Designing a minibinder for a nuclear transport factor 2 family protein

Our target is a nuclear transport factor 2 family protein from Microbacterium proteolyticum, possibly a single domain of it.

Target sequence: MGSRGALSGRLPVADGEPVASVAYSVLRRDWANGTTTPVPSSSPDDRARVIAAAWAAEEQLLTPGVRGDSAALRRLLAEDFVEIGQSGRRWTRDDIIAALVSDPGRGGGELSEREARRLAPALVLLHYLLRLDGRNSRRTSIWRSEPEPRCVFHQGTPVP

The site is a face of strands and adjoining loops, with hydrophobic side chains among polar and charged ones. A 65-residue minibinder lays two helices across it.

Starting binder: MSRKEEIEIILKYLEQLYDQEEEMLEELIGENGEDEEELREYIEILRTNLEWMRQFMEELREALQ

Predicted starting complex, target first:
Amino acid sequence: MGSRGALSGRLPVADGEPVASVAYSVLRRDWANGTTTPVPSSSPDDRARVIAAAWAAEEQLLTPGVRGDSAALRRLLAEDFVEIGQSGRRWTRDDIIAALVSDPGRGGGELSEREARRLAPALVLLHYLLRLDGRNSRRTSIWRSEPEPRCVFHQGTPVP
Amino acid sequence: MSRKEEIEIILKYLEQLYDQEEEMLEELIGENGEDEEELREYIEILRTNLEWMRQFMEELREALQ
Repeated sequence: MGSRGALSGRLPVADGEPVASVAYSVLRRDWANGTTTPVPSSSPDDRARVIAAAWAAEEQLLTPGVRGDSAALRRLLAEDFVEIGQSGRRWTRDDIIAALVSDPGRGGGELSEREARRLAPALVLLHYLLRLDGRNSRRTSIWRSEPEPRCVFHQGTPVP
Repeated sequence: MSRKEEIEIILKYLEQLYDQEEEMLEELIGENGEDEEELREYIEILRTNLEWMRQFMEELREALQ
């Protein structure tokens, strides 16, 4: 019984004409109304730094060494963290840590189609496509930025 | 930001995400039907995720009370 379904795909990627283009267009809904680019309001350096820190933290969660390190995972995941994974399961922070420590998997992968939005000054939303081992999944993360980035929600959705 | 304000913001976003994924599921079914084996498993995962999202949103609503 593998626990990799929480952060990696257990489902095969569809080889024929992928249906990912339909799912992708739905997920890109109102990004084009000016929210798909950083809003350069009163403090653009602070916004850029907060968003960059969230991306760096997201990439740490995908790092093989971090995935096998429970202390690192506890620093990156909030106590109230919830994941709805691409295997169709829901995970708490303790669930994810236990699964990853016992079977950390390969981690890594290629992030593409990145989008970020500040839901609030200290709350960052990330969207991206993860390609790992020939499998694609759409990812959503919500990061609490203060005092340090901690993920409060992650969802992985398989794409054919 | 207070915890309740954070929960309200997250809940509002999750309601939008839920609607988007439900529309995606409906479009996928409408274009392909539920009978294709490869898409059937994908559809079931999407349905299951929608159920988990609904449950999580209910928990967040309770935390606001």

Every structure and change in binding here is computed by a model, not measured. Each candidate mutates the current lead, initially the starting binder, and replaces it only if predicted to be better.

Is L14H+N49D a stronger binder than the current lead? The binder's Leu14, in helix 1, rests on target Phe153, and its Asn49, in helix 2, on target Ile84.

Result: No, it is predicted to be far weaker. The model cannot place it reliably. Adding polarity and charge against hydrophobic residues may be costly, though either mutation could be responsible.

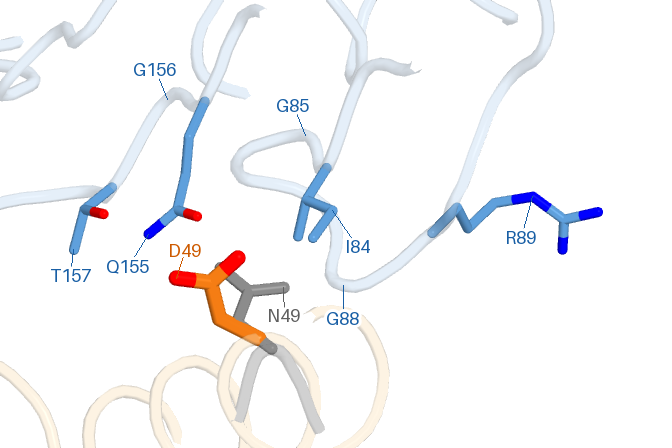
N49D overlaid on the earlier pose near target Ile84 and Gly85, with the old side chain gray, the new one orange and target residues blue. Only one of the repeated predictions is pictured each time, with dashes for its possible hydrogen bonds; the description keeps to bonds found in a majority of the models.

Does L39N reduce the binder's hold? Leu39, in helix 2, only grazes target Pro160.

Result: No, the predicted hold is about the same. Asn39 finds no lasting partner and the binder shifts, so the original contact probably matters little.

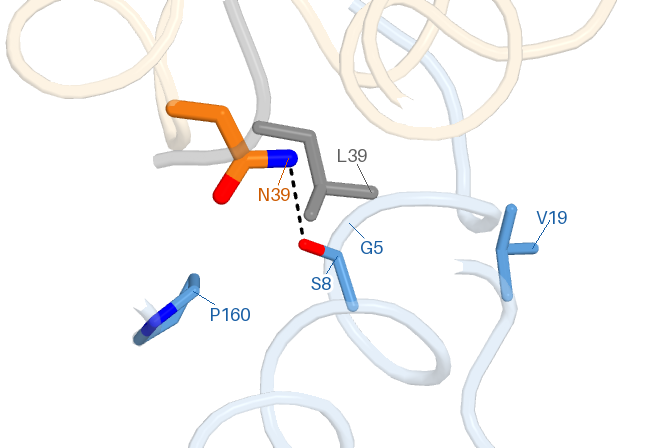
L39N near target Val19 and Pro160.

Does N49W make the binder stick better? We return to Asn49, against target Ile84.

Result: No, predicted binding is much worse. Trp49 reaches target Ile84, Gly88, Gln155 and Thr157, but the binder moves and its Glu21 loses a hydrogen bond to target Gln155. The large ring may prevent the helices from seating well.

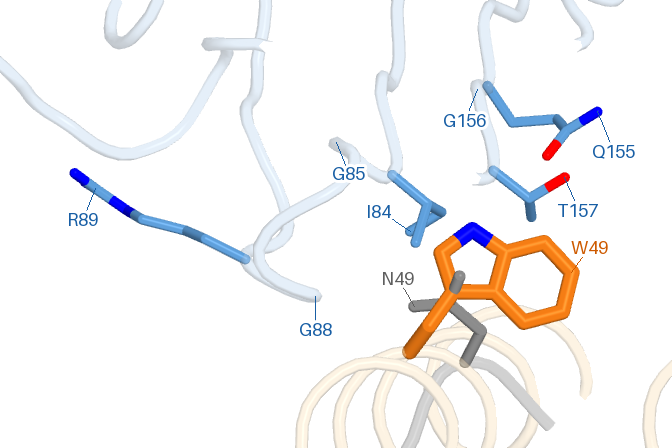
N49W among target Ile84, Gly88, Gln155 and Thr157.

Would Q20E be a step backward? Gln20, in helix 1, has no consistent target contact.

Result: No, the model has it standing still. The pose shifts and Glu20 brushes target Arg10, apparently too lightly for the opposite charges to help.

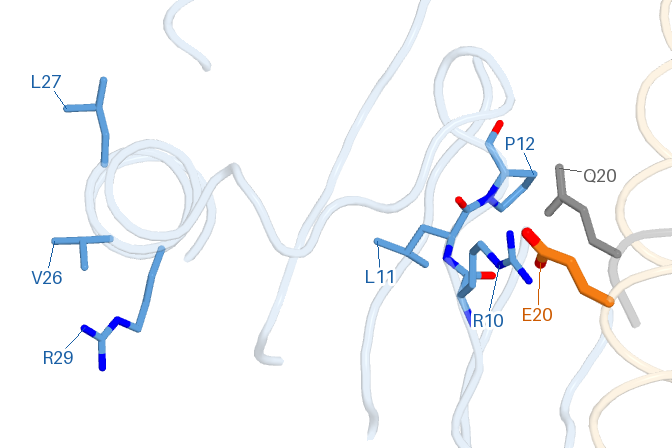
Q20E near target Arg10.

What does Q55D do to the interaction? Gln55, in helix 2, just reaches target Arg90.

Result: Nothing notable is predicted. Aspartate makes equally faint contact, perhaps being too short to form a salt bridge.

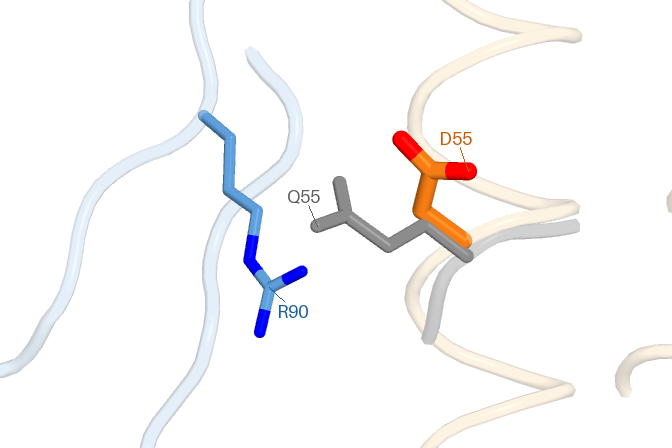
Q55D beside target Arg90.

Is L17Y a stronger binder? Leu17, in helix 1, lightly touches target Gln155.

Result: No, it is predicted to be far weaker. Tyr17 only skims target Thr140 and Gln155. The binder shifts, losing its Glu21 hydrogen bond to target Gln155 and its Met53 contact with target Ile84. The ring probably fits poorly here.

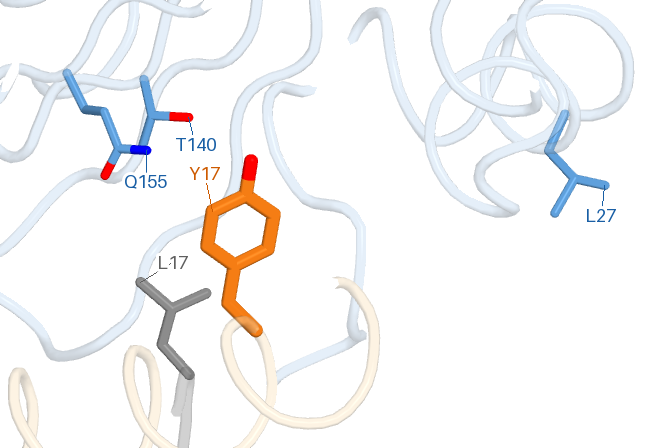
L17Y near target Thr140 and Gln155.

Does L46M+F56M reduce the hold? In helix 2, Leu46 grazes target Thr157, while Phe56 lies against target Val82 and Phe153.

Result: Yes, the predicted hold is reduced. Met56 keeps both partners, Met46 has none, and the pose changes. Flexible methionines may pack less firmly, but we cannot apportion the blame.

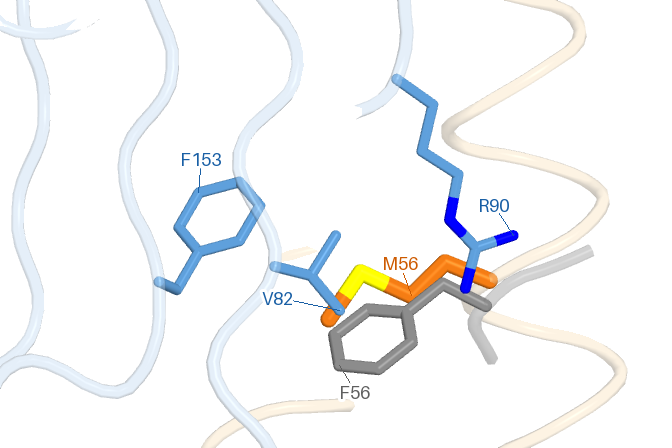
F56M beside target Val82 and Phe153.

Does Y42I make the binder stick better? Tyr42, in helix 2, covers target Pro158, Val159 and Pro160.

Result: Yes, predicted binding improves, and this becomes the current lead. Ile42 keeps those partners, while binder Ile45 gains target Gln86 and Ser87. A smaller hydrophobic side chain may let the helix settle against both loops.

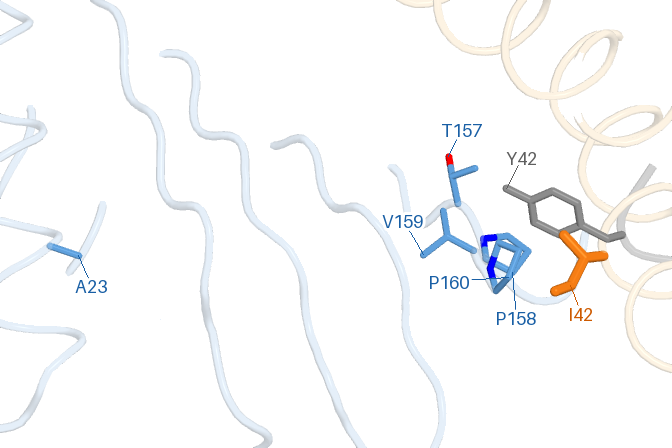
Y42I against target Pro158, Val159 and Pro160.

Would F56L be a step backward? Again we replace the ring touching target Val82 and Phe153.

Result: No, predicted binding stays level. Leucine retains both contacts, suggesting that this hydrophobic patch does not require an aromatic partner.

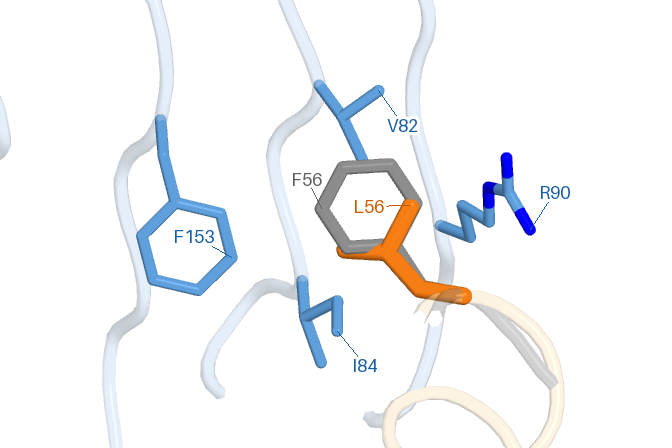
F56L near target Val82 and Phe153, with the old binder overlaid on the new pose.

What does W52K do to the interaction? Trp52, in helix 2, rests on target Ile84 and Arg90 and hydrogen-bonds to the target's Gly88 backbone.

Result: It loosens the predicted interaction. Lys52 touches target Ile84 and Gly88 without that bond, and binder Asn49 loses its own bond to the target's Gly85 backbone. Lysine lacks the broad ring, and its positive charge may be unwelcome near target Arg90.

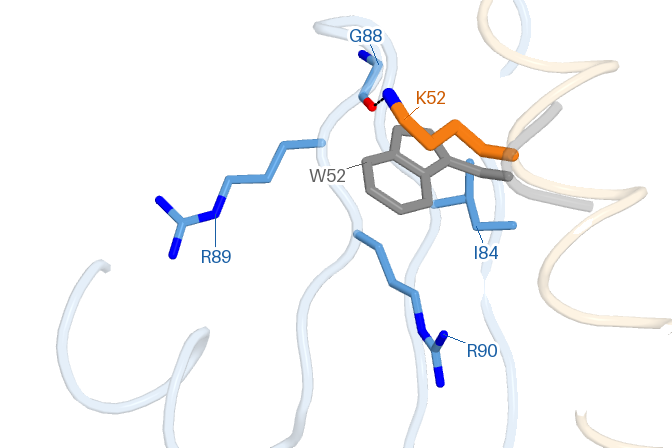
W52K near target Ile84, Gly88 and Arg90.

Is Y13R+E21R a stronger binder? In helix 1, Tyr13 contacts target Leu125, His127 and Thr140, hydrogen-bonding to the histidine. Glu21 hydrogen-bonds to target Gln155 and Thr157.

Result: No, it is predicted to be weaker. Arg13 touches target Leu119 and Leu125 but approaches target Arg117, while Arg21 bonds to target Thr140 and Thr157. Repulsion at position 13 is plausible, though neither mutation is tested alone.

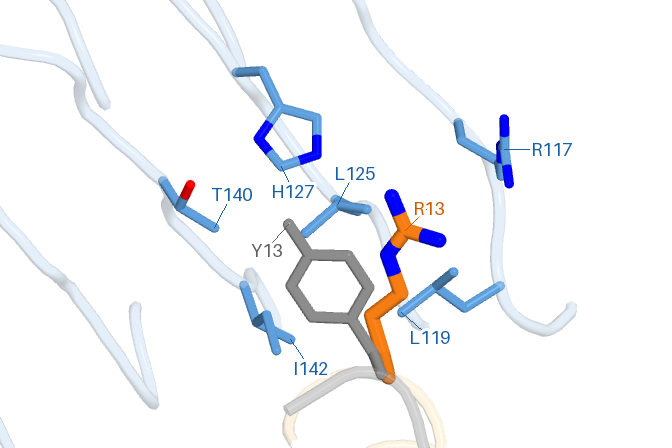
Y13R near target Arg117, Leu119, Leu125 and His127.

Does I9V reduce the hold? Ile9, in helix 1, sits against target Leu119 and Leu123.

Result: No, the predicted hold is essentially unaffected. Valine keeps both and adds target Ala120, so a slightly smaller hydrophobic residue seems sufficient.

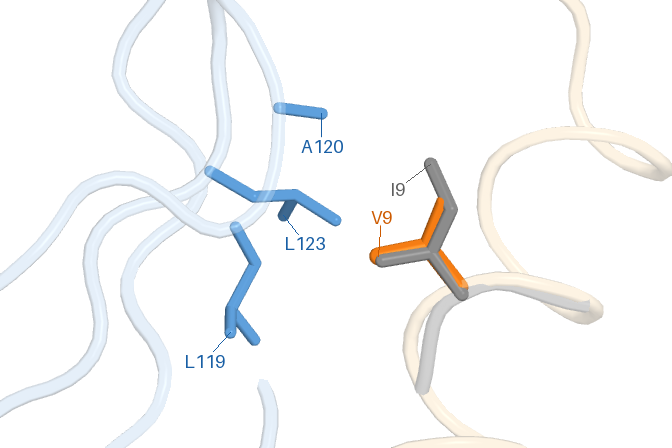
I9V beside target Leu119, Ala120 and Leu123.

Does L14M+N49R make the binder stick better? Leu14 contacts target Phe153, while Asn49 touches target Ile84 and bonds to the target's Gly85 backbone.

Result: No, predicted binding is much worse, and no dependable pose emerges. Arginine may be too bulky at 49, as tryptophan seems to be, but Met14 could also contribute.

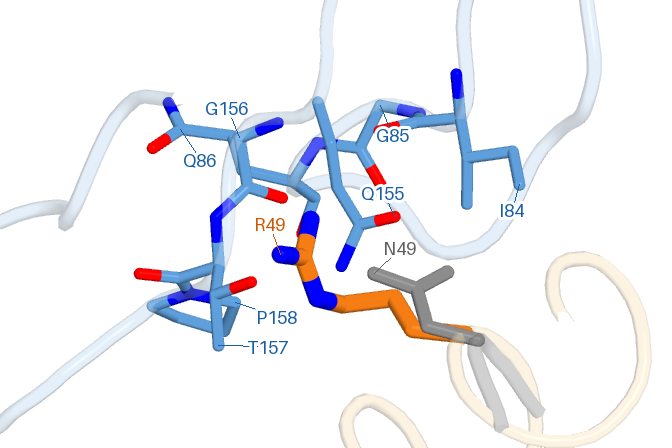
N49R overlaid on the earlier pose near target Ile84 and Gly85.

Would I9F+L28Y be a step backward? In helix 1, Ile9 meets target Leu119 and Leu123, and Leu28 brushes target Pro160.

Result: No, it is predicted to stand still. Phe9 trades the leucines for target Ala120, Tyr28 settles on target Pro160, and binder Tyr13 lets go of target His127. Gains and losses may cancel.

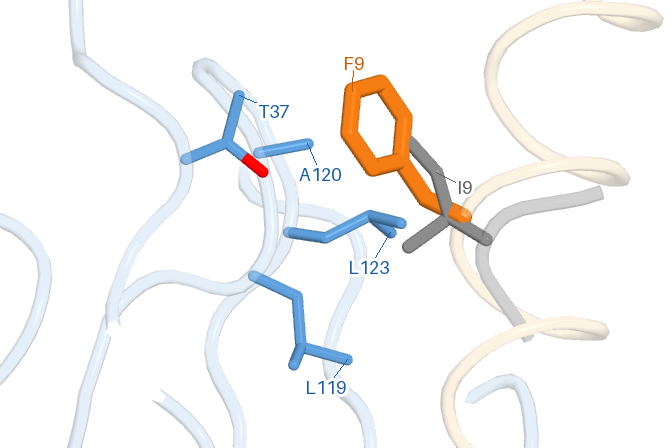
I9F near target Leu119, Ala120 and Leu123.

What does L17G do to the interaction? In the current lead, Leu17 rests on target Thr140.

Result: It greatly loosens the predicted interaction. Gly17 makes no stable contact, the binder shifts, and its Tyr13 and Leu39 lose their bond to target His127 and contact with target Pro160, respectively. Glycine probably leaves a gap and may destabilize the helix.

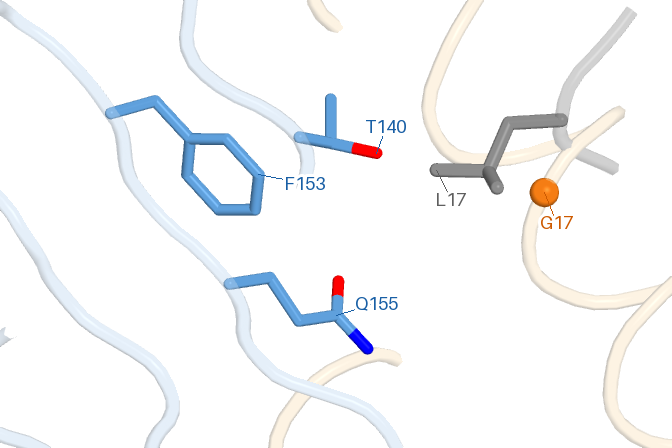
L17G near target Thr140, Phe153 and Gln155.

Is E6W+Y13V a stronger binder? Glu6, in helix 1, touches target Leu123 and forms a salt bridge with target Arg144, despite nearby target Asp80. Tyr13 contacts target Leu125, His127 and Thr140.

Result: No, it is predicted to be weaker. Trp6 meets target Leu123 and Val152, and Val13 meets target Leu119 and Ile142. The lost salt bridge may matter, as may valine's poor fit in helices.

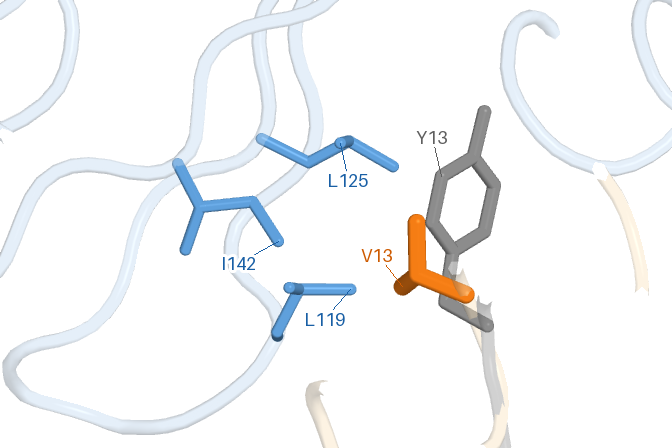
Y13V near target Leu119, Leu125 and Ile142, with the old binder overlaid on the new pose.

Does Y13A+N49Q reduce the hold? Tyr13 has the contacts just described, including its bond to target His127. Asn49 touches target Ile84 and bonds to the target's Gly85 backbone.

Result: No, the predicted hold becomes firmer, giving a new current lead. Gln49 keeps asparagine's contacts and adds a bond to the target's Gly156 backbone. Ala13 makes only faint contact, but binder Gln16 now bonds to target Arg117, and binder Leu17 gains target Phe153 and Gln155. A longer amide may bridge the strands while alanine lets helix 1 settle, though we cannot credit either alone.

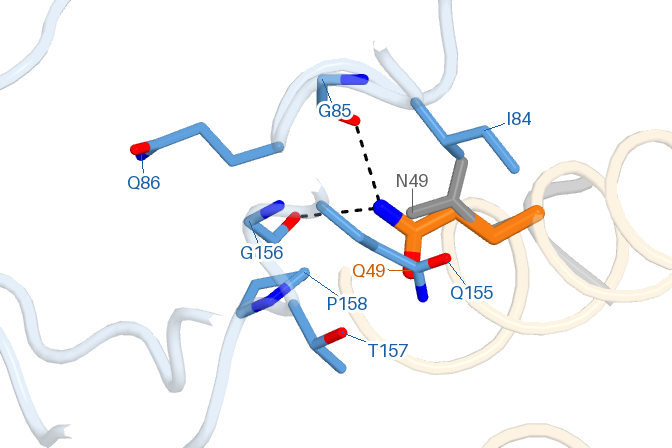
N49Q near target Ile84, Gly85 and Gly156.

Does E21L+L28R make the binder stick better? Glu21 hydrogen-bonds to target Gln155, and Leu28 grazes target Pro160.

Result: No, predicted binding is much worse. Leu21 has no lasting partner and Arg28 merely brushes target Val22. The binder shifts, and its Leu17, Met24 and Leu39 lose contacts. Leucine cannot replace glutamate's hydrogen bond, a possible cause, though Arg28 may share the blame.

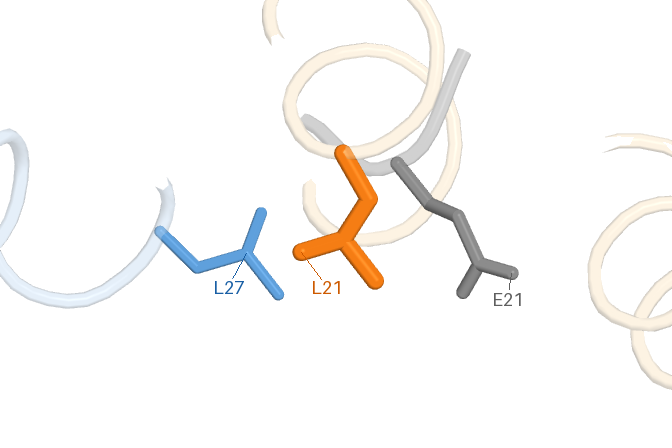
E21L near target Leu27, with the old binder overlaid on the new pose.

The best design overall carries Y13A+Y42I+N49Q. It is predicted to bind far better than the start, with a confidently modelled interface.

Final binder: MSRKEEIEIILKALEQLYDQEEEMLEELIGENGEDEEELREIIEILRTQLEWMRQFMEELREALQ

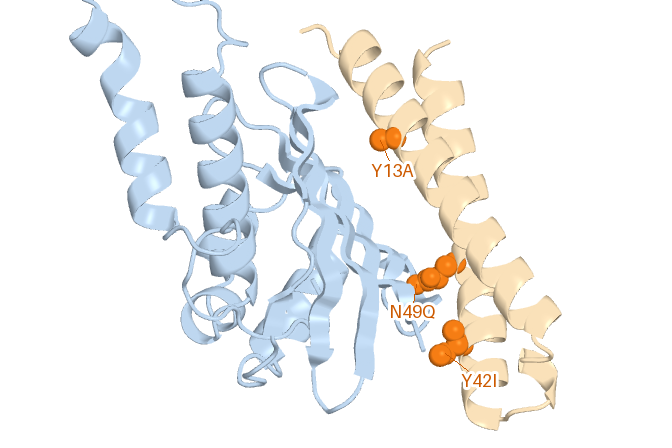
The final complex, with the target pale blue, the binder pale orange and the side chains that differ from the start as orange spheres.

What does this target want? On helix 1, the predictions favor hydrophobic residues at 9, 10 and 14, facing target Leu119, Leu123, Ile142 and Phe153, and leucine over tyrosine or glycine at 17. The best design also keeps Glu6 by target Arg144 and Glu21 by target Gln155, and pairs a small Ala13 with Gln49.

On helix 2, they favor isoleucine at 42 against the target's proline-bearing tail, a neutral amide at 49 reaching the target backbone, tryptophan at 52, and phenylalanine or leucine at 56. They argue against tryptophan at 49 and lysine at 52 and, less certainly because those mutations come in pairs, against charge at 49, arginine at 13, and giving up Glu6, Leu14 or Glu21.